Biochemist: The target is a MafI family immunity protein from Enterobacterales: MFAERIISFGRKLNGKLDQGLLDGALDYIKFNEEPLALEILCDHICEYDINVSQAEYDEVIELAKDMGFDINDAPYKHMKDLVI

The starting antibody Fv is: VH: EVQLVESGGGLVQPGKSLKLSCEASGFKFDVFRMHWVRQAPGRGLESVAYIFHDSKYIKYADAVKGRFTVSRDNAKNLLFLQMNILKSEDTAMYYCARLTYPGLYWGQGTMVTVSS VL: DIQMTQSPSSLPASLGDRVTINCQASQDISKLLNWYQQKPGKAPKLLIYYANRLADGVPSRFSGSGSGRDSSFTISSLESEDIGSYYCQQSRSMLLTFGPGTKLEIK

The two are predicted to dock like this:
């Protein structure tokens, strides 16, 4: 299921993203809004210029593809600029 | 710094049309869902419409469905609200707002008055 | 739609009072709830997000609590600049809805 993958990715943002924003994004999972949860996490990464590792980027891009997102659109197209 | 600047308000007669604009700056506009929220004089806040970053998902409040159209131009950082068949109950301050910067981030608003 | 109610609608209070405003949602919204202050003629200003987190630059006398359907907002010691209207707002649904507002007045 996508929920566990989204939560696992979200945990890697601990200490990098404001906890309230992180928790708020993940709350959508309990409302069966998994696509919204991932999209909001990625919106936050782009808004706050949260740096990610290559492994974290690869993980979230594969997750987005598997969920049916167009990774050539925002927010995903901007995320490659945040890889360190 | 983030800025949202609304324009296009004014005095119009019932049944007429008006187009509001919102110019965004200081953030990656094409990342964010955008919202229109209104407030009638002396009244509370009411959501009007929202639009996804790619314009593929749009929702309207029941009171404006079929009369109002929200759109955006991501290349120019613009959000629009086309308001047709205006009614006196549409009289309000109209705010452009961005979601997901801890809650709504608001513009200054533009006033629309619908009066004969 | 998620309907929001808010009480009281009008709240006269004295400087230094502890004041509390309550907000209820028609369904579970978890902690996806914000509080705004609005001064006359101004756009709303975010005070509290995610039910209990203080927005940047907001004085610590403001606080929020709650989860599920019931939330509250508290000013621990009322100051004269706190006059205005206060609104709760849910963000579980992307068609956001607001409480009807509470007008806070100094006696």
């Amino acid at each position: 299921m996508f929920a566990e993958r989204i939560i696992s990715f979200g945990r890697k943002l601990n200490g990098k993203l404001d906890q309230g924003l992180l928790d708020g994004a993940l709350d959508y999972i309990k409302f069966n809004e998994e696509p919204l949860a991932l999209e909001i996490l990625c919106d936050h990464i782009c808004e706050y210029d949260i740096n990610v590792s290559q492994a974290e980027y690869d993980e979230v891009i594969e997750l987005a593809k598997d969920m049916g997102f167009d990774i050539n659109d925002a927010p995903y197209k901007h995320m490659k600029d945040l890889v360190i | 710094e983030v800025q949202l600047v609304e324009s296009g308000g004014g005095l119009v007669q019932p049944g007429k049309s008006l187009k509001l604009s919102c110019e965004a700056s200081g953030f990656k506009f094409d990342v964010f869902r955008m919202h229109w929220v209104r407030q009638a004089p002396g009244r509370g806040l009411e959501s009007v419409a929202y639009i996804f970053h790619d314009s593929k998902y749009i929702k309207y409040a029941d009171a404006v469905k079929g009369r109002f159209t929200v759109s955006r131009d991501n290349a120019k950082n613009l959000l629009f609200l086309q308001m047709n068949i205006l009614k006196s109950e549409d009289t309000a301050m109209y705010y452009c707002a961005r979601l997901t910067y801890p809650g709504l981030y608001w513009g200054q608003g533009t006033m629309v008055t619908v009066s004969s | 739609d998620i309907q929001m109610t808010q009480s009281p609608s009008s709240l006269p209070a004295s400087l230094g009072d502890r004041v509390t405003i309550n907000c209820q949602a028609s369904q579970d919204i978890s902690k996806l709830l914000n509080w705004y202050q609005q001064k006359p003629g101004k756009a709303p200003k975010l005070l509290i997000y995610y039910a209990n987190r203080l927005a940047d630059g907001v004085p610590s006398r403001f606080s929020g609590s709650g989860s599920g359907r019931d939330s509250s907002f508290t000013i621990s010691s009322l100051e004269s600049e706190d006059i205005g209207s206060y609104y709760c707002q849910q963000s579980r649904s992307m068609l956001l809805t607001f409480g009807p507002g509470t007008k806070l007045e100094i006696k």

Where does it sit?

Structural biologist: On a largely helical, acidic surface. Numbering each chain sequentially, the light chain covers target Gly20, Gly24, Asp27, Tyr28 and Phe31, while the heavy chain meets target Asp43, Glu47, Tyr48 and the region around Pro75. All structures and outcomes here are computed predictions, not measurements.

Biochemist: Which way do heavy-chain Val31 to Asn and light-chain Arg92 to Val move binding?

Structural biologist: Sharply downward, by prediction. Heavy-chain Asn31 keeps target Pro75 but loses Asp43. Light-chain Val92 still meets target Phe31, while light-chain Met94 leaves target Tyr28. Neither mutation can be blamed alone.

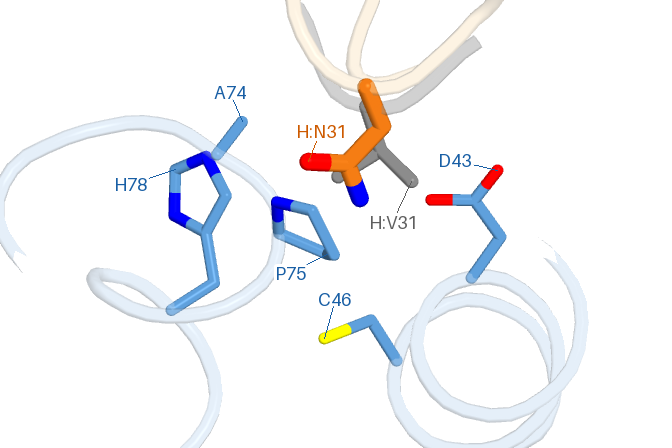
Heavy-chain Val31 to Asn near target Asp43 and Pro75, with the old side chain gray, the new orange and the target blue. Dashes in these pictures mark polar contacts in a single prediction; the discussion ignores those that don't recur across predictions.

Biochemist: What happens to engagement with heavy-chain Phe32 to Met, Tyr101 to His and Pro102 to Gly, plus light-chain Leu32 to Ile?

Structural biologist: It is predicted to weaken. Contacts with target Glu47 and Tyr48 survive, but light-chain Ile32 misses target Gly24. Its different branching may fit the helix less well.

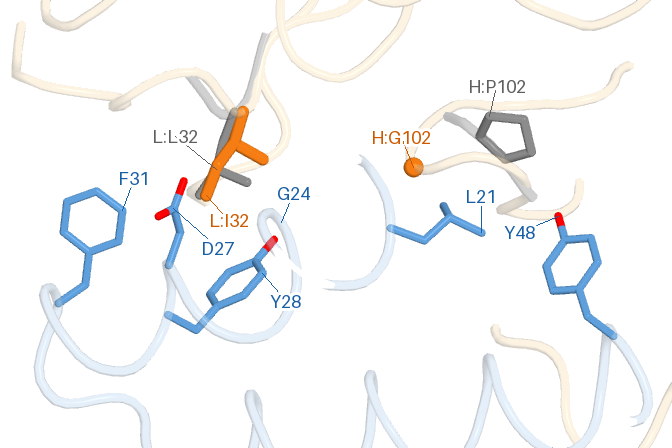
Light-chain Leu32 to Ile and heavy-chain Pro102 to Gly near target Leu21, Gly24 and Tyr28.

Biochemist: Is heavy-chain Val31 to Tyr worth pursuing with light-chain Leu32 to Arg, Ser91 to Thr and Met94 to Tyr?

Structural biologist: No, predicted binding is far worse, with no reliable placement. All three original light-chain residues touch target Tyr28, so larger replacements may crowd it.

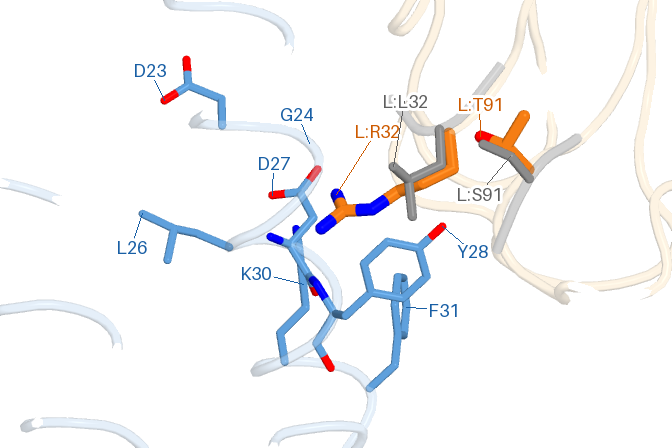
Light-chain Leu32 to Arg and Ser91 to Thr, overlaid on the earlier pose near target Tyr28.

Biochemist: Where do heavy-chain Tyr57 to Glu, Tyr101 to Gly, Pro102 to Ala and Gly103 to His take binding?

Structural biologist: Upward in the prediction, making this the running best. Heavy-chain His103 takes over from Tyr101 against target Tyr48, and heavy-chain Ala102 settles onto target Leu21, which proline only grazed. The loop may fit better, though no mutation is isolated. Heavy-chain position 57 has no stable contact either way.

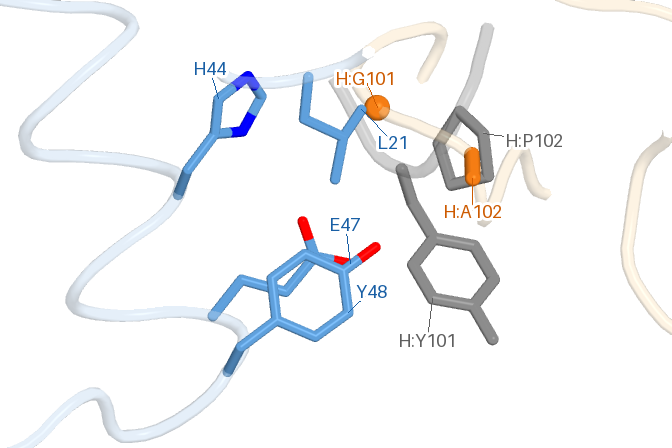
Heavy-chain Tyr101 to Gly and Pro102 to Ala near target Leu21 and Tyr48.

Biochemist: What follows from adding heavy-chain Leu104 to Ser and light-chain Arg53 to Lys?

Structural biologist: Stronger predicted engagement, so both carry forward. The contacts don't explain it. Heavy-chain position 104 stays off the target, and light-chain Lys53 keeps target Gly20 but loses the salt bridge arginine had formed with Asp18.

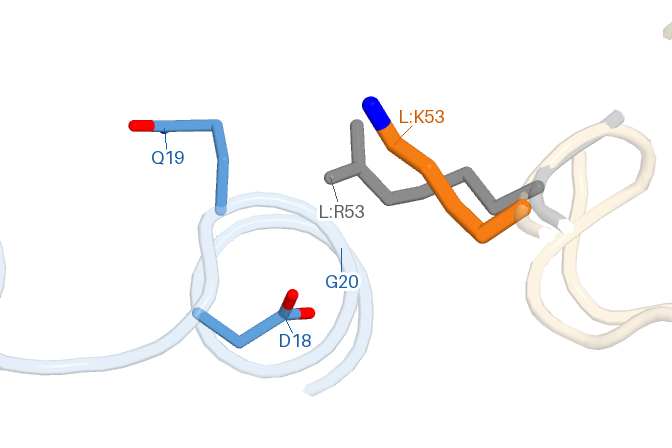
Light-chain Arg53 to Lys near target Asp18 and Gly20.

Biochemist: Are light-chain Leu32 to Arg and Tyr50 to Asp worth pursuing?

Structural biologist: No, modelled binding is far worse, and the pose is uncertain. Both original residues cover target Gly24 and Asp27. Burying charges there is probably costly, and target Asp27, the tyrosine's hydrogen-bond partner, could repel aspartate.

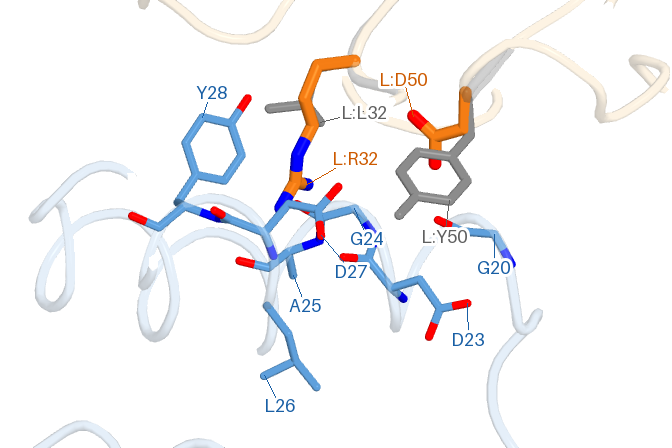
Light-chain Leu32 to Arg and Tyr50 to Asp, overlaid on the earlier pose near target Gly24 and Asp27.

Biochemist: How does binding move with heavy-chain Val31 to Tyr, Arg33 to Asn and His53 to Trp, plus light-chain Ser30 to Arg?

Structural biologist: Steeply downward in the model, without a dependable pose. Removing heavy-chain Arg33's salt bridge to target Asp43 may contribute, as may added bulk near target Ala74 and Pro75.

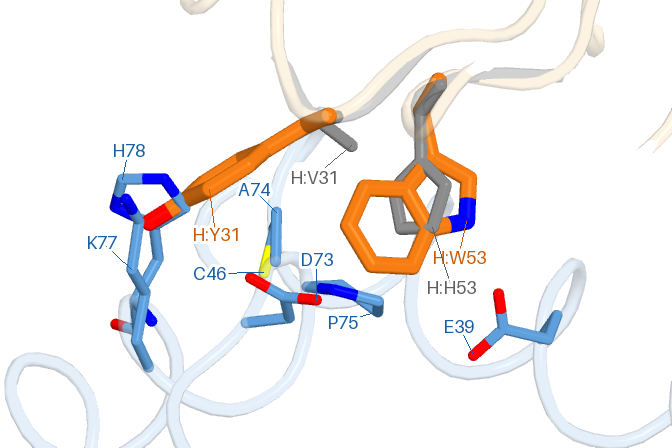
Heavy-chain Val31 to Tyr and His53 to Trp, overlaid on the earlier pose near target Ala74 and Pro75.

Biochemist: Predict the consequence of light-chain Asp28 to Ile and Met94 to Phe.

Structural biologist: Weaker engagement is expected. The isoleucine largely loses target Phe31, and the phenylalanine keeps target Leu36 but loses Tyr28. Flexible methionine may span that pair better than a rigid ring.

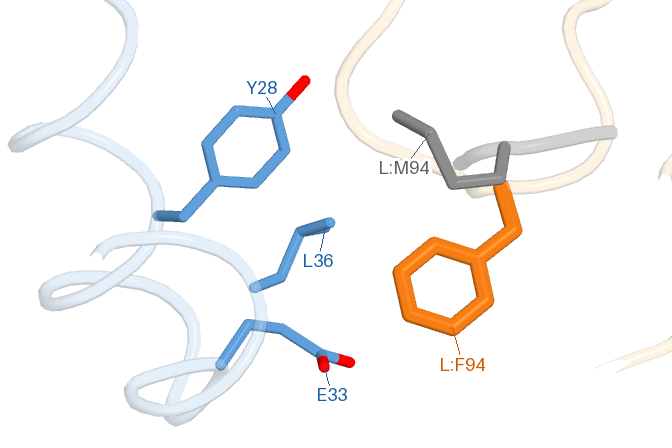
Light-chain Met94 to Phe near target Tyr28 and Leu36.

Biochemist: Is heavy-chain Val31 to Ala worth keeping?

Structural biologist: Not for predicted binding, which is about unchanged, so valine stays. Valine rests against target Asp43, Pro75 and His78, whereas alanine only skims the area, suggesting that this packing contributes little.

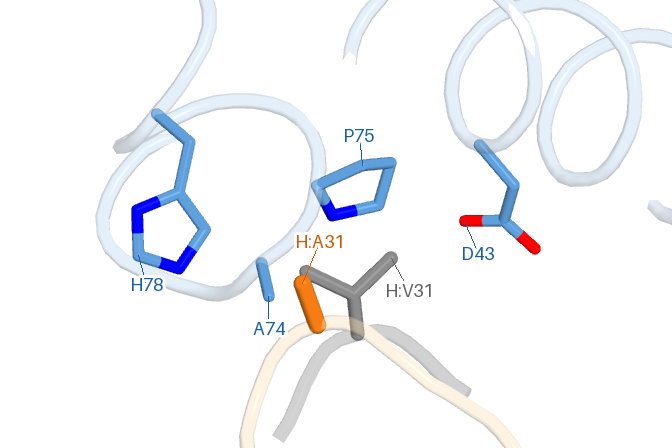
Heavy-chain Val31 to Ala near target Asp43, Pro75 and His78.

Biochemist: Does heavy-chain Ser55 to Gly shift binding?

Structural biologist: It stays roughly put in the prediction, and serine remains. Neither residue holds a contact with the target.

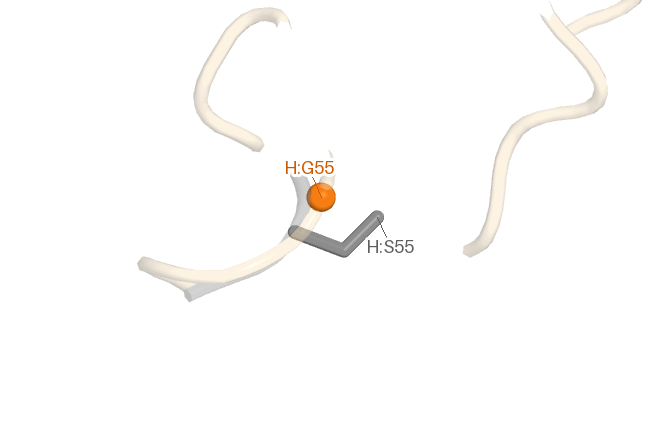
Heavy-chain Ser55 to Gly, with no target residue close enough to draw.

Biochemist: What do you expect from light-chain Ser30 to Asn?

Structural biologist: Essentially no change in predicted engagement, so it isn't adopted. Both side chains hydrogen-bond to target Asp27 and lie against Phe31, apparently doing the same job.

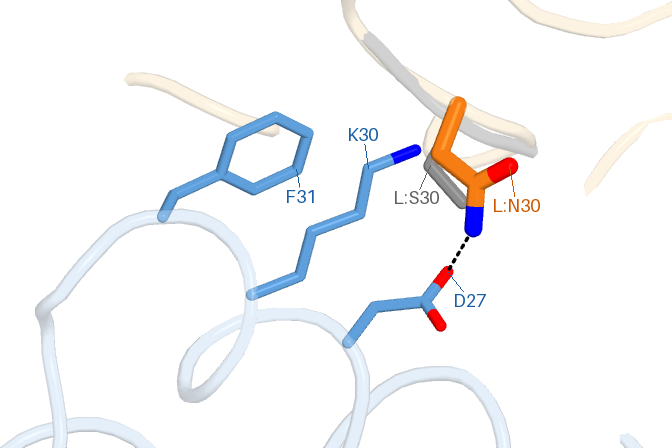
Light-chain Ser30 to Asn near target Asp27 and Phe31.

Biochemist: Is there value in heavy-chain Thr100 to Val and Ala102 to Gly with light-chain Tyr49 to Phe and Arg92 to Phe?

Structural biologist: No, computed binding is far worse. Light-chain Phe49 lacks the hydroxyl that bonded to target Asp18, heavy-chain Gly102 scarcely reaches target Leu21, and heavy-chain His53 loses target Ala74. Any of these could matter.

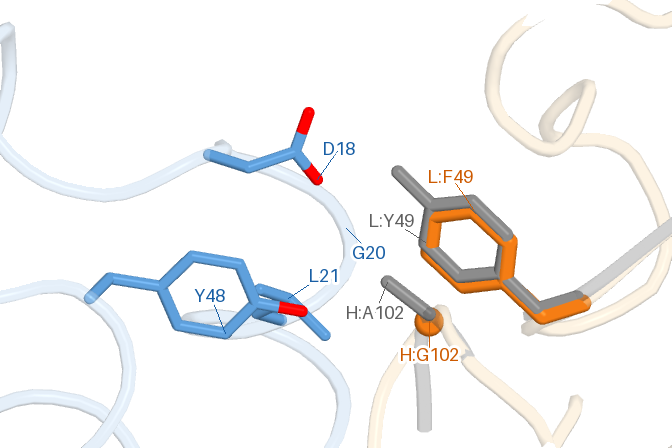
Light-chain Tyr49 to Phe and heavy-chain Ala102 to Gly near target Asp18 and Leu21.

Biochemist: Which direction for heavy-chain Phe52 to Leu with light-chain Ile29 to Pro, Leu32 to Ile and Ser91 to Leu?

Structural biologist: Far downward, by prediction, with no trustworthy pose. Proline might distort the loop beside target Phe31, and leucine might crowd target Tyr28, which bonded to light-chain Ser91's backbone.

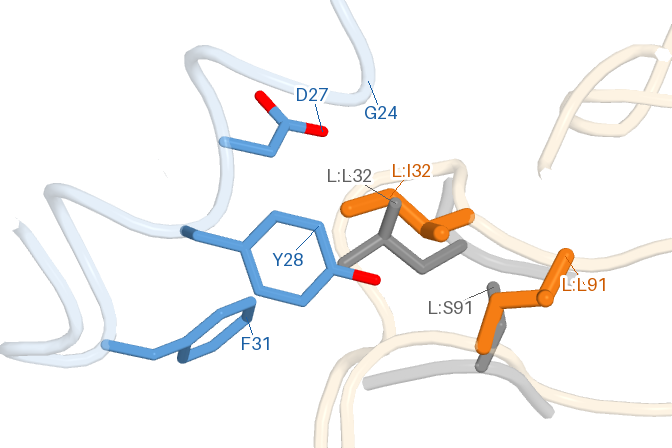
Light-chain Leu32 to Ile and Ser91 to Leu, overlaid on the earlier pose near target Tyr28 and Phe31.

Biochemist: Predict the effect of heavy-chain Arg98 to Ser, Thr100 to Trp and Gly101 to Arg, plus light-chain Ser30 to Thr.

Structural biologist: Much weaker engagement is expected, and the placement is unresolved. Serine cannot replace the salt bridge to target Glu47, and the large newcomers may not fit near target His44.

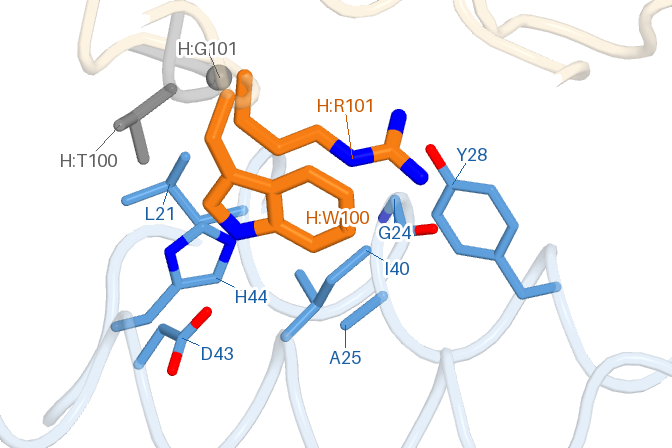
Heavy-chain Gly101 to Arg and Thr100 to Trp, overlaid on the earlier pose near target Leu21 and His44.

Biochemist: Is heavy-chain Phe52 to Ser worth pursuing?

Structural biologist: Yes, it is predicted to bind better and becomes the running best. The ring lay against target Glu39, while serine makes no stable contact. That glutamate now forms a salt bridge with heavy-chain Arg33 and a hydrogen bond with heavy-chain His53. Removing the ring plausibly frees it for polar partners, despite the like charge of heavy-chain Asp54 nearby.

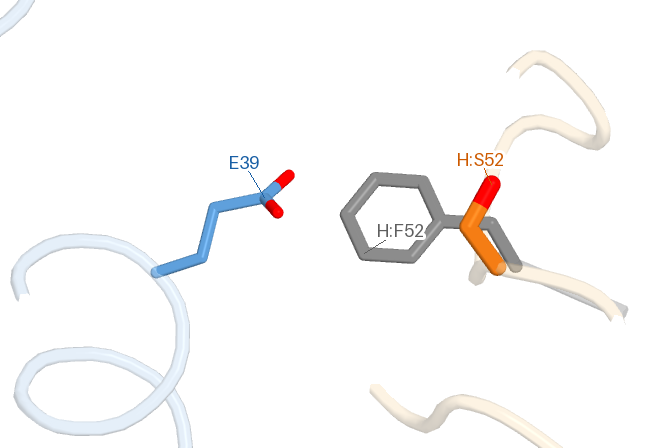
Heavy-chain Phe52 to Ser near target Glu39.

Biochemist: Which way do heavy-chain Thr100 to Leu and light-chain Leu32 to Phe move binding?

Structural biologist: Downward in the model. The heavy-chain leucine only brushes target Ile40. Light-chain Phe32 keeps the same partners, but light-chain Tyr49 and Tyr50 lose packing against target Asp18 and Asp27, respectively. The larger ring may displace them.

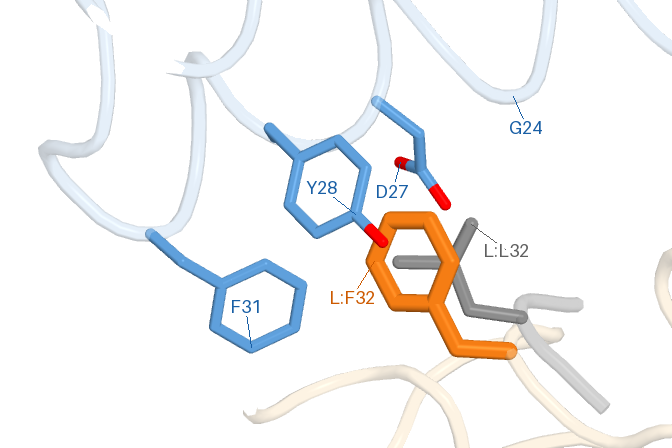
Light-chain Leu32 to Phe near target Gly24, Asp27, Tyr28 and Phe31.

Biochemist: Which design is best overall?

Structural biologist: The one combining heavy-chain Ser52, Glu57, Gly101, Ala102, His103 and Ser104 with light-chain Lys53. It is predicted to bind far better than the start, with a confidently modelled interface: VH: EVQLVESGGGLVQPGKSLKLSCEASGFKFDVFRMHWVRQAPGRGLESVAYISHDSKEIKYADAVKGRFTVSRDNAKNLLFLQMNILKSEDTAMYYCARLTGAHSYWGQGTMVTVSS VL: DIQMTQSPSSLPASLGDRVTINCQASQDISKLLNWYQQKPGKAPKLLIYYANKLADGVPSRFSGSGSGRDSSFTISSLESEDIGSYYCQQSRSMLLTFGPGTKLEIK

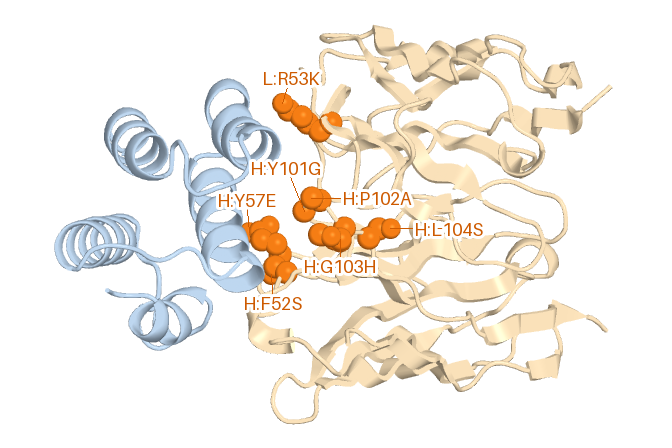
The final complex, with the target pale blue, the binder pale orange and changed side chains as orange spheres.

Biochemist: What does this target want from a binder?

Structural biologist: The predictions favor positive and polar partners for target Glu39, Asp43 and Glu47, supplied by heavy-chain Arg33, His53 and Arg98, with a small residue at heavy-chain position 52. They also favor a loop that sets small heavy-chain Ala102 on target Leu21 and the ring of heavy-chain His103 on target Tyr48.

On the light chain, they favor hydrogen-bonding tyrosines at 49 and 50, leucine at 32 and flexible methionine at 94, although these preferences, like those for the loop and arginines, come from combined mutations. Heavy-chain position 31 tolerates alanine, and light-chain position 30 tolerates asparagine. The predictions argue against burying charge over target Gly24, crowding target Tyr28 or His44, and stripping the target's acidic residues of their polar partners.